# Nanobody substitutions against a DUF2922 protein

The target is a DUF2922 domain-containing protein from Bacillaceae.

Target sequence: MAKVLELQFLNNAGKTTTVSIDEPNEPINASAVKNAMETIIASTVFQTYDGPVASIKGARLVDRTVTSYELV

Starting nanobody (VHH), numbered sequentially along its chain: EVQLVESGGGVVQPGRSLRLSCAASGFAFELYAMSWVRQAPGKGLEWIGDILPFGLTSYNPSLKSLVTISRDDSTNTLYLQMNSLRAEDTAIYYCAKDSSFLGREYDLWGKGTLVTVSS

A model of the two together, with the target as the first chain:
């Protein structure tokens, strides 16, 4: 199962926007994550429907496991 | 002029290593995610990996053990290190600038550099 690094941002209206990085290289350096997110905010290249992202909400590494059952 | 120029391709024997370079000019390289993508003969584009500002990387899981992406923001250069090359790694290798930041919406592409792995 692929891991996803979720970068969570807030716009000025308080709405959350999440950028997902599939297959992030580990170990995750928290300082590098913070610096990258601040760079995204400063660059304004990341546009959302509700305007540009304005601040960091947080970041998390999501590792999901799925077990499927055949239902006949 | 805004451009990306790949170099370092060529003919190599299986099992060897190769480092590709991508020289960027005309934009603030340090502010953007950059990617490597390849296209084998007769195949579609295959994403190799991304590198964000401050060195955050992600890799295609089928290639993760074979490749390393790095960047040098002082020289505006993106690198792809490939190890233990195989015939199936023969492809044109492109660098690309991600305009949407991790959406893999590339607004600038290099012309590509050909890597041929031949025994």

Every structure and outcome described here is computed rather than measured.

## The binder's CDR2

Problem: The first mutant carries L56→Y in the binder's CDR2. Its parent, the starting design, cannot be placed reliably on the target, so the contacts of L56 are unknown. Would dropping this mutant from the panel mean missing a better predicted binder?

Solution: No, drop it; predicted binding declines. The mutant's placement is also uncertain, so no contact explains why the larger, aromatic side chain fares worse. The parent stays.

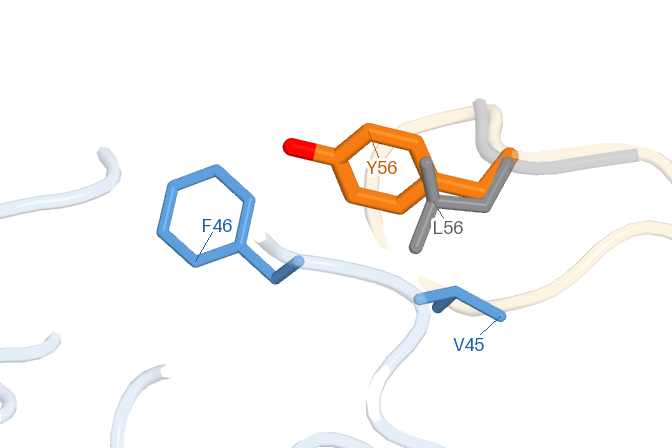
L56→Y near target V45 and F46, with the parent laid onto the mutant's pose, the old side chain gray, the new one orange and target residues blue. Each close-up shows one of several predicted models, with close polar atoms joined by dashes; the text goes by what most predictions agree on, which may be fewer bonds.

Problem: S58→N exchanges a CDR2 hydroxyl, whose partners are likewise unknown, for a longer amide. Does it disrupt the modelled association with the target?

Solution: Yes, predicted association weakens, and S58 is retained. No dependable arrangement of the two proteins emerges, which leaves the cause open.

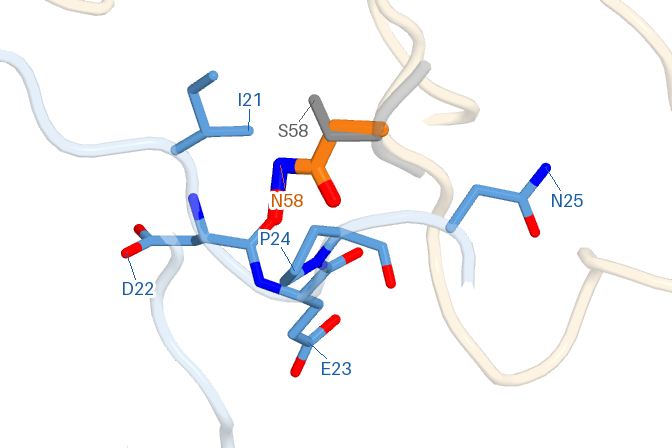
S58→N beside target I21, D22, E23, P24 and N25.

Problem: P53→E puts a flexible, acidic residue in place of a CDR2 proline whose contacts cannot be assigned. Evaluate its effect on predicted affinity.

Solution: Predicted affinity decreases, so the proline stays. The pose remains unresolved. Proline restricts the backbone, and removing it may loosen the loop, though that inference rests on general chemistry alone.

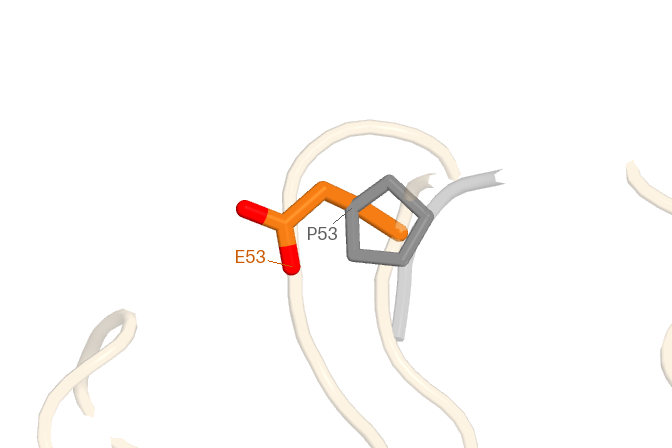
P53→E with the parent laid onto the mutant's pose and no target residue close enough to draw.

## CDR3 and position 53 of CDR2

Problem: F101→Y adds a hydroxyl to an aromatic ring in CDR3. What F101 touches in the parent is uncertain. Tell me if this compromises predicted binding.

Solution: It doesn't; predicted binding strengthens, and this mutant becomes the parent. The complex now has a credible pose, with binder Y101 against target V19 on a strand, I40 on a helix, and V45 and F46 in a loop. Such a hydrophobic patch suits an aromatic ring. Both residues have one, so the hydroxyl may help settle its orientation, although no hydrogen bond partner is identified.

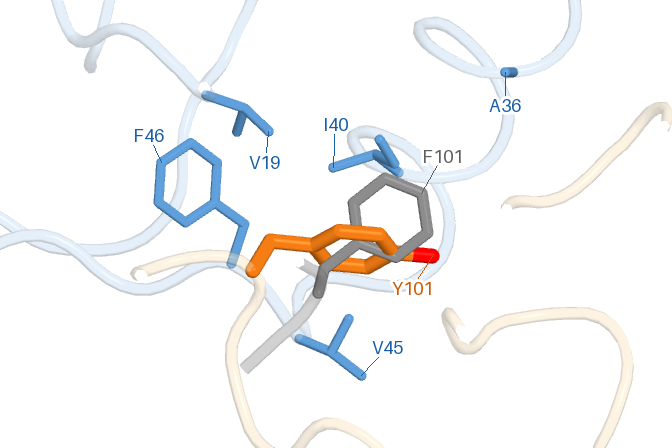
F101→Y among target V19, A36, I40, V45 and F46.

Problem: In this parent, binder P53 rests against A36 and T39 on the target's helix. If I leave P53→S off the panel, do I miss a better predicted binder?

Solution: No, leave it off; computed binding declines. The mutant no longer has a well-defined position on the target. Serine is more polar and more flexible than proline, so it plausibly gives up both a snug fit to the helix and some of the loop's shape.

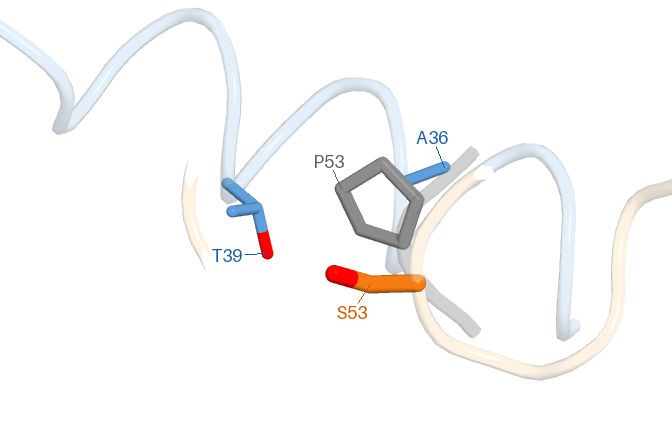
P53→S next to target A36 and T39.

Problem: R104→Y replaces a CDR3 arginine that only grazes target D22. Is the binder's association with the target predicted to suffer?

Solution: Yes, modelled association is disrupted, and R104 stays. The pose becomes too uncertain to assign contacts to the tyrosine. A flexible, positive side chain may suit the neighborhood of the acidic D22 better than a neutral ring does.

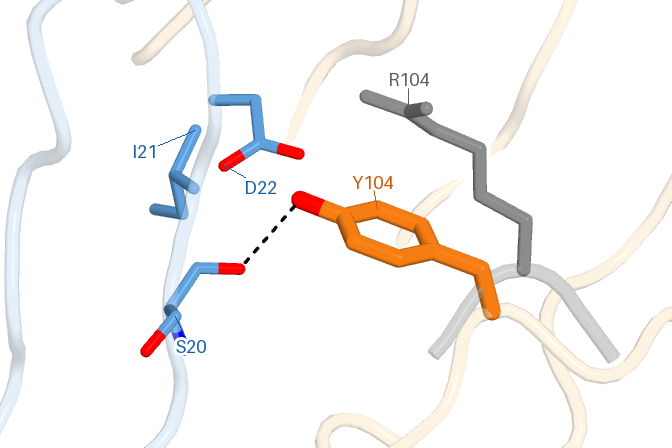
R104→Y alongside target S20, I21 and D22.

Problem: Binder S99, in CDR3, makes marginal contact with target V45. Evaluate the effect of S99→V on computed affinity.

Solution: Computed affinity decreases, and the parent is unchanged. The mutant cannot be placed with confidence. A hydrophobic neighbor on the target is evidently not enough to make valine useful here; its branching close to the backbone may disturb the shape of CDR3.

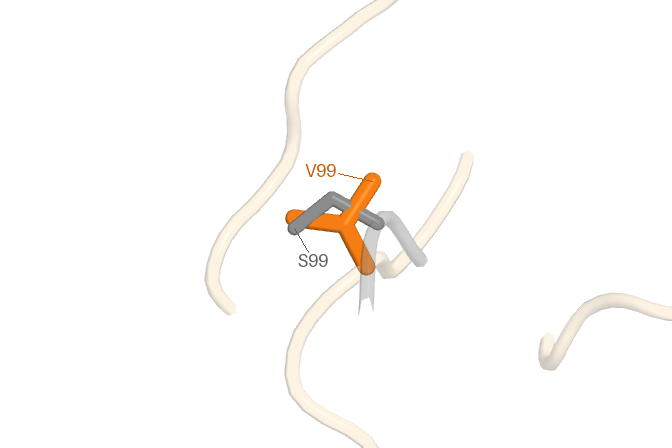
S99→V, with no target residue near enough to be shown.

Problem: Y101→G removes the CDR3 side chain that lies against target V19, I40, V45 and F46. Tell me if modelled binding is compromised.

Solution: Yes, modelled binding is severely compromised, and Y101 is kept. The glycine mutant has no trustworthy pose. Glycine offers nothing to cover the hydrophobic patch and also frees the backbone, so the size of the loss suggests that the ring anchors the interface.

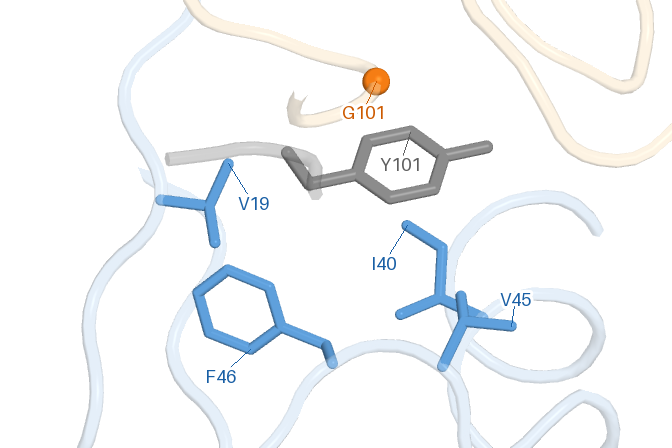
Y101→G with target V19, I40, V45 and F46.

Problem: S100→T adds a methyl group to a CDR3 serine that brushes target V45 and F46. I'm tempted to drop it from the panel. Would I miss a better predicted binder?

Solution: No, it is predicted to bind about the same, so S100 remains. T100 keeps only a faint contact with target F46. Neither residue engages the target much, which probably explains why the extra methyl matters so little.

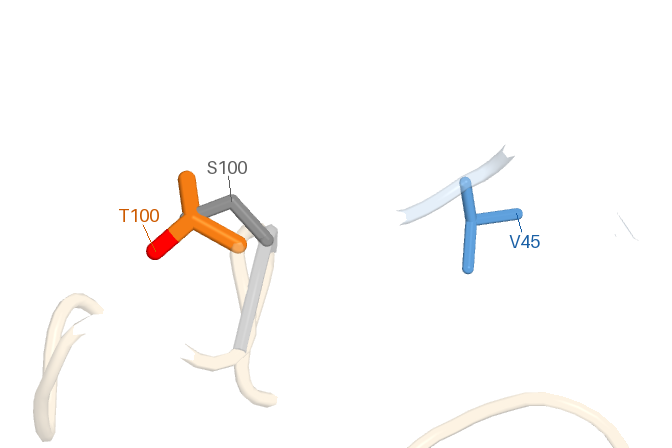
S100→T close to target V45.

Problem: P53→F places a large aromatic side chain where the CDR2 proline meets target A36 and T39. Does it disrupt the predicted association?

Solution: Yes, predicted association is badly disrupted, and the substitution is discarded. The binder loses its reliable placement. Phenylalanine may simply be too bulky for the space beside the helix. With glutamate and serine also faring worse, the position seems to favor proline's combination of compactness and rigidity.

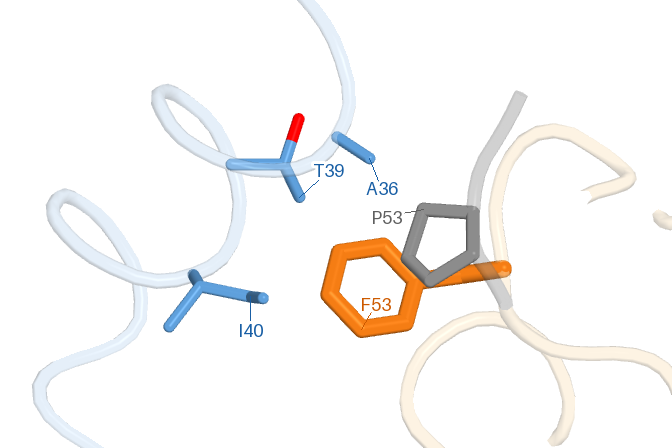
P53→F beside target A36, T39 and I40.

Problem: R104→K keeps the positive charge at the CDR3 position that lightly touches target D22. Evaluate its effect on expected affinity.

Solution: There is no discernible effect on expected affinity, and the parent keeps its arginine. K104 has no persistent contact with the target. Since lysine is tolerated where tyrosine is not, charge or flexibility may matter more than the light touch on D22.

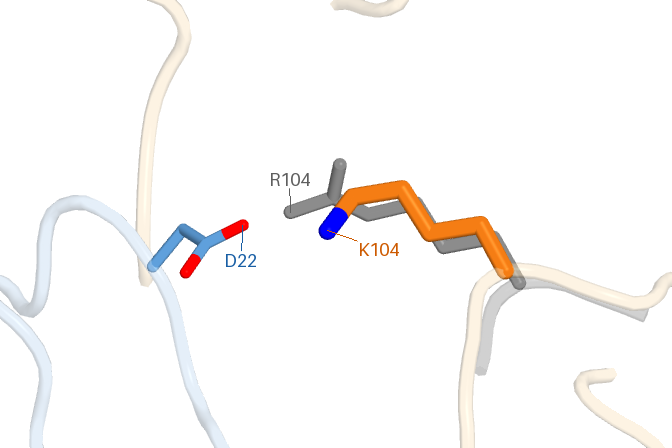
R104→K near target D22.

Problem: S99→K introduces a long, positive side chain in CDR3, where the serine just reaches target V45. Tell me if this compromises computed binding.

Solution: It doesn't; computed binding is stronger, and K99 joins Y101 in the parent. The lysine makes no lasting contact with the target, so contacts do not explain the gain. Its contrast with valine could reflect an indirect effect on loop shape or overall charge.

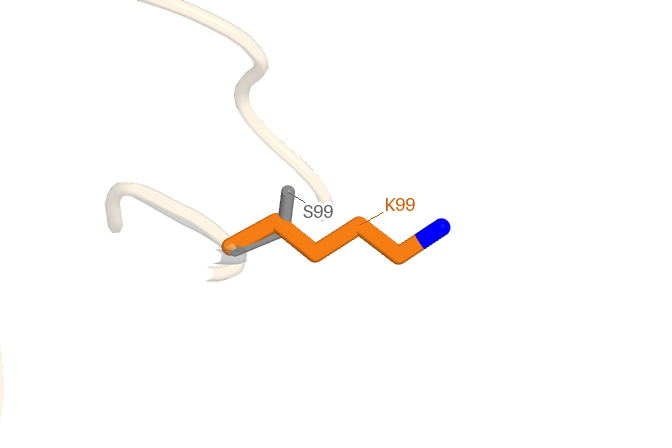
S99→K, with no target residue within drawing range.

## CDR1 and the aromatic residues of CDR2

Problem: A33→L enlarges a residue in the binder's CDR1 that has no consistent contact with the target. Would cutting this mutant from the panel cost me a better predicted binder?

Solution: Yes, keep it; it is predicted to bind better and becomes the parent. Binder L33 makes a glancing contact with I21 on a target strand. The longer nonpolar side chain may fill space that alanine leaves empty, though so light a contact is only a partial explanation.

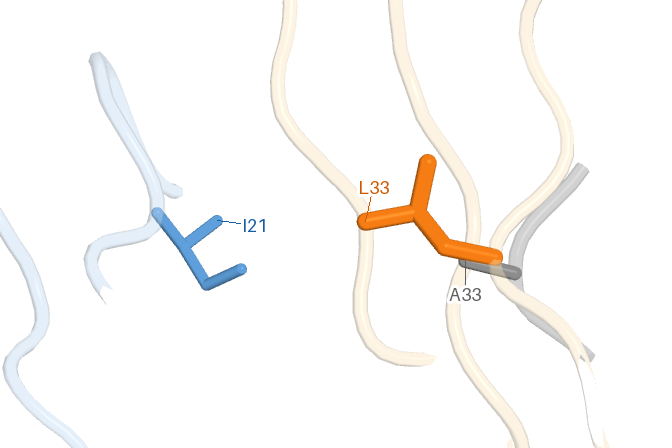
Binder A33→L next to target I21.

Problem: Binder Y59, in CDR2, forms a backbone-to-backbone hydrogen bond with target E23 and leans on target N25. Does Y59→R disrupt the modelled association?

Solution: Yes, modelled association is greatly weakened, so Y59 stays. The backbone of R59 bonds to that of target D22 instead, and its contact with N25 is gone. Elsewhere, binder L56 moves from target A32 to A36, and binder K64 gains a salt bridge with target E23. Together these changes suggest that CDR2 slips out of register, at a cost the new salt bridge does not repay.

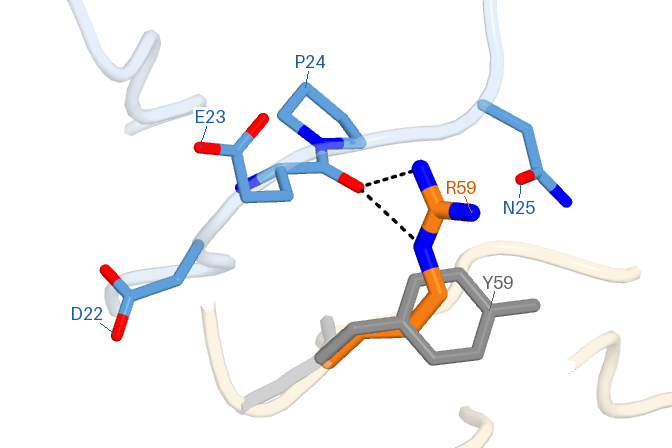
Y59→R with target D22, E23, P24 and N25, the parent laid onto the mutant's pose.

Problem: Binder L31, in CDR1, sits against target S43 and V45. Evaluate the effect of L31→K on predicted affinity.

Solution: Predicted affinity is essentially unchanged, and L31 is retained. K31 still lies against target S43 but loses V45. The position may be exposed enough for lysine's hydrocarbon stem to stand in partly for leucine while its charge remains in water.

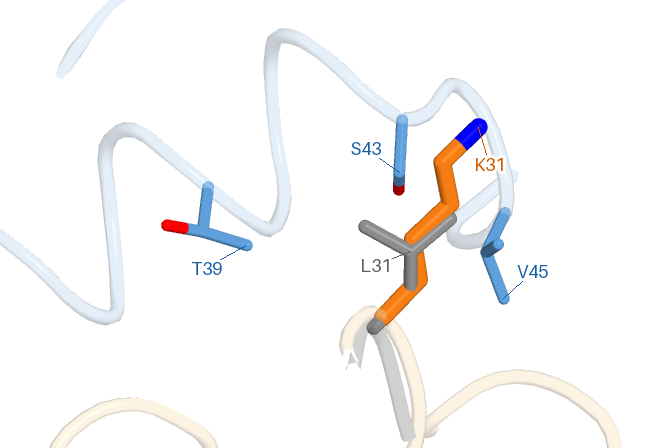
L31→K among target T39, S43 and V45.

Problem: F54→L swaps a CDR2 ring that rests on the target's helical residues A32 and N35 for a smaller aliphatic group. Tell me if expected binding is compromised.

Solution: Yes, expected binding falls sharply, and the parent keeps F54. L54 holds on to target N35 alone. Its neighbors shift too: binder P53 loses target A36, while binder L56 leaves target A32 for L5. The broad ring probably helps seat this whole stretch of CDR2 on the helix, a job that leucine's hydrophobicity alone does not do.

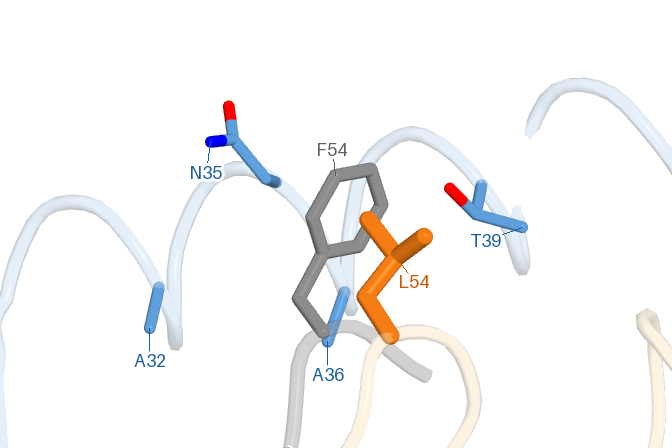
F54→L beside target A32, N35, A36 and T39.

## The target's loops around F46 and N25

Problem: L102→V shortens a CDR3 side chain that lies against target F46. I'm tempted to drop it. Would that mean missing a better predicted binder?

Solution: Yes, keep it; predicted binding improves, and V102 is carried into the parent. Valine contacts the same target residue, F46, so no new partner accounts for the gain. A more compact hydrophobic group may fit that ring more comfortably or steady the loop.

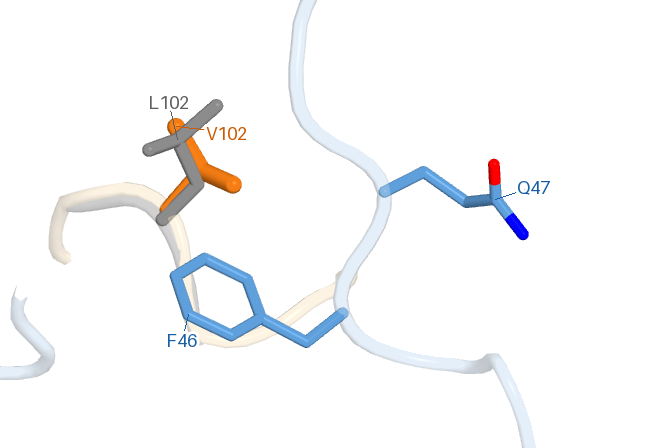
L102→V near target F46 and Q47.

Problem: Y101→F restores the starting CDR3 residue in a parent that now carries L33, K99 and V102. The tyrosine contacts target V19, I40, V45 and F46. Does removing its hydroxyl disrupt the computed association?

Solution: Yes, computed association is strongly disrupted, and Y101 stays. F101 still meets target V19, I40 and V45 but loses F46, and binder L31 parts from target V45. This supports the inference that the hydroxyl helps position the ring across the whole patch. The other retained substitutions do not make it dispensable.

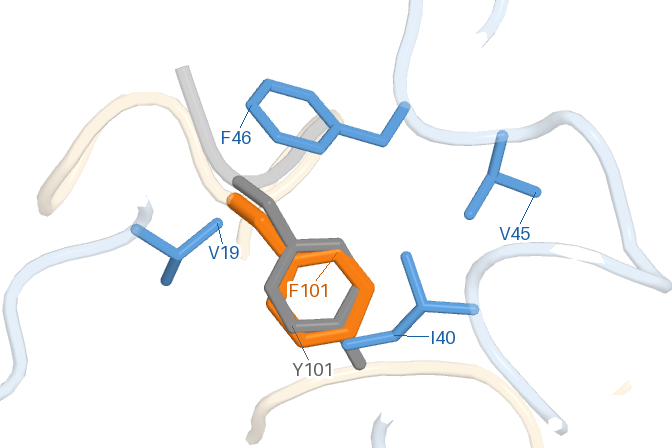
Y101→F among target V19, I40, V45 and F46.

Problem: Binder T57, in CDR2, pairs its backbone with that of target N25 and also forms a further hydrogen bond to the same residue. Evaluate the effect of T57→H on modelled affinity.

Solution: Modelled affinity decreases steeply, and T57 is kept. H57 preserves the backbone pairing and presses against target N25, but the additional hydrogen bond disappears. Threonine's short, hydroxyl-bearing side chain probably has a bonding geometry that the bulkier imidazole cannot reproduce.

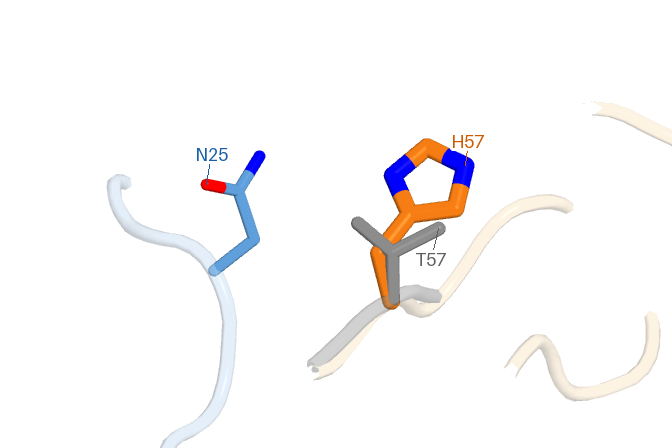
T57→H next to target N25.

## The whole interface

The best design overall carries A33→L/S99→K/F101→Y/L102→V. It is predicted to bind far better than the starting nanobody, and its interface is modelled with confidence.

Its sequence: EVQLVESGGGVVQPGRSLRLSCAASGFAFELYLMSWVRQAPGKGLEWIGDILPFGLTSYNPSLKSLVTISRDDSTNTLYLQMNSLRAEDTAIYYCAKDKSYVGREYDLWGKGTLVTVSS

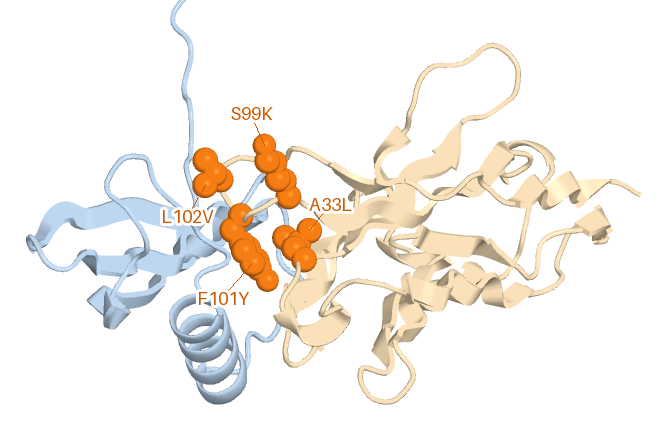
The final complex, with the target pale blue, the binder pale orange and the side chains that differ from the start as orange spheres.

The predictions favor a tyrosine at binder position 101, covering the hydrophobic patch of target V19, I40, V45 and F46. Both glycine and phenylalanine are costly there. Beside it, valine is preferred to leucine at binder 102, against target F46. Leucine is preferred to alanine at binder 33, near target I21, which binder L52 also contacts.

Along the target's helix, the predictions favor a compact, rigid P53 against target A36 and T39, and an aromatic F54 against target A32 and N35. Binder L56 lies on target A32 and V33. Along target D22 to N25, they favor keeping the hydrogen bonds of binder T57, S58 and Y59, with small hydroxyl side chains at 57 and 58 and a ring at 59. The evidence for L56 and S58 is thinner, because their substitutions are compared only with a parent of uncertain pose.

There is more latitude at binder positions 31 and 104, which accept lysine, and at 100, which accepts threonine. Lysine is favored at 99 despite having no stable partner on the target. The predictions argue against valine at 99 and tyrosine at 104, and most strongly against losing the tyrosine at 101, adding bulk at 53 or 57, or giving up the ring at 54 or 59.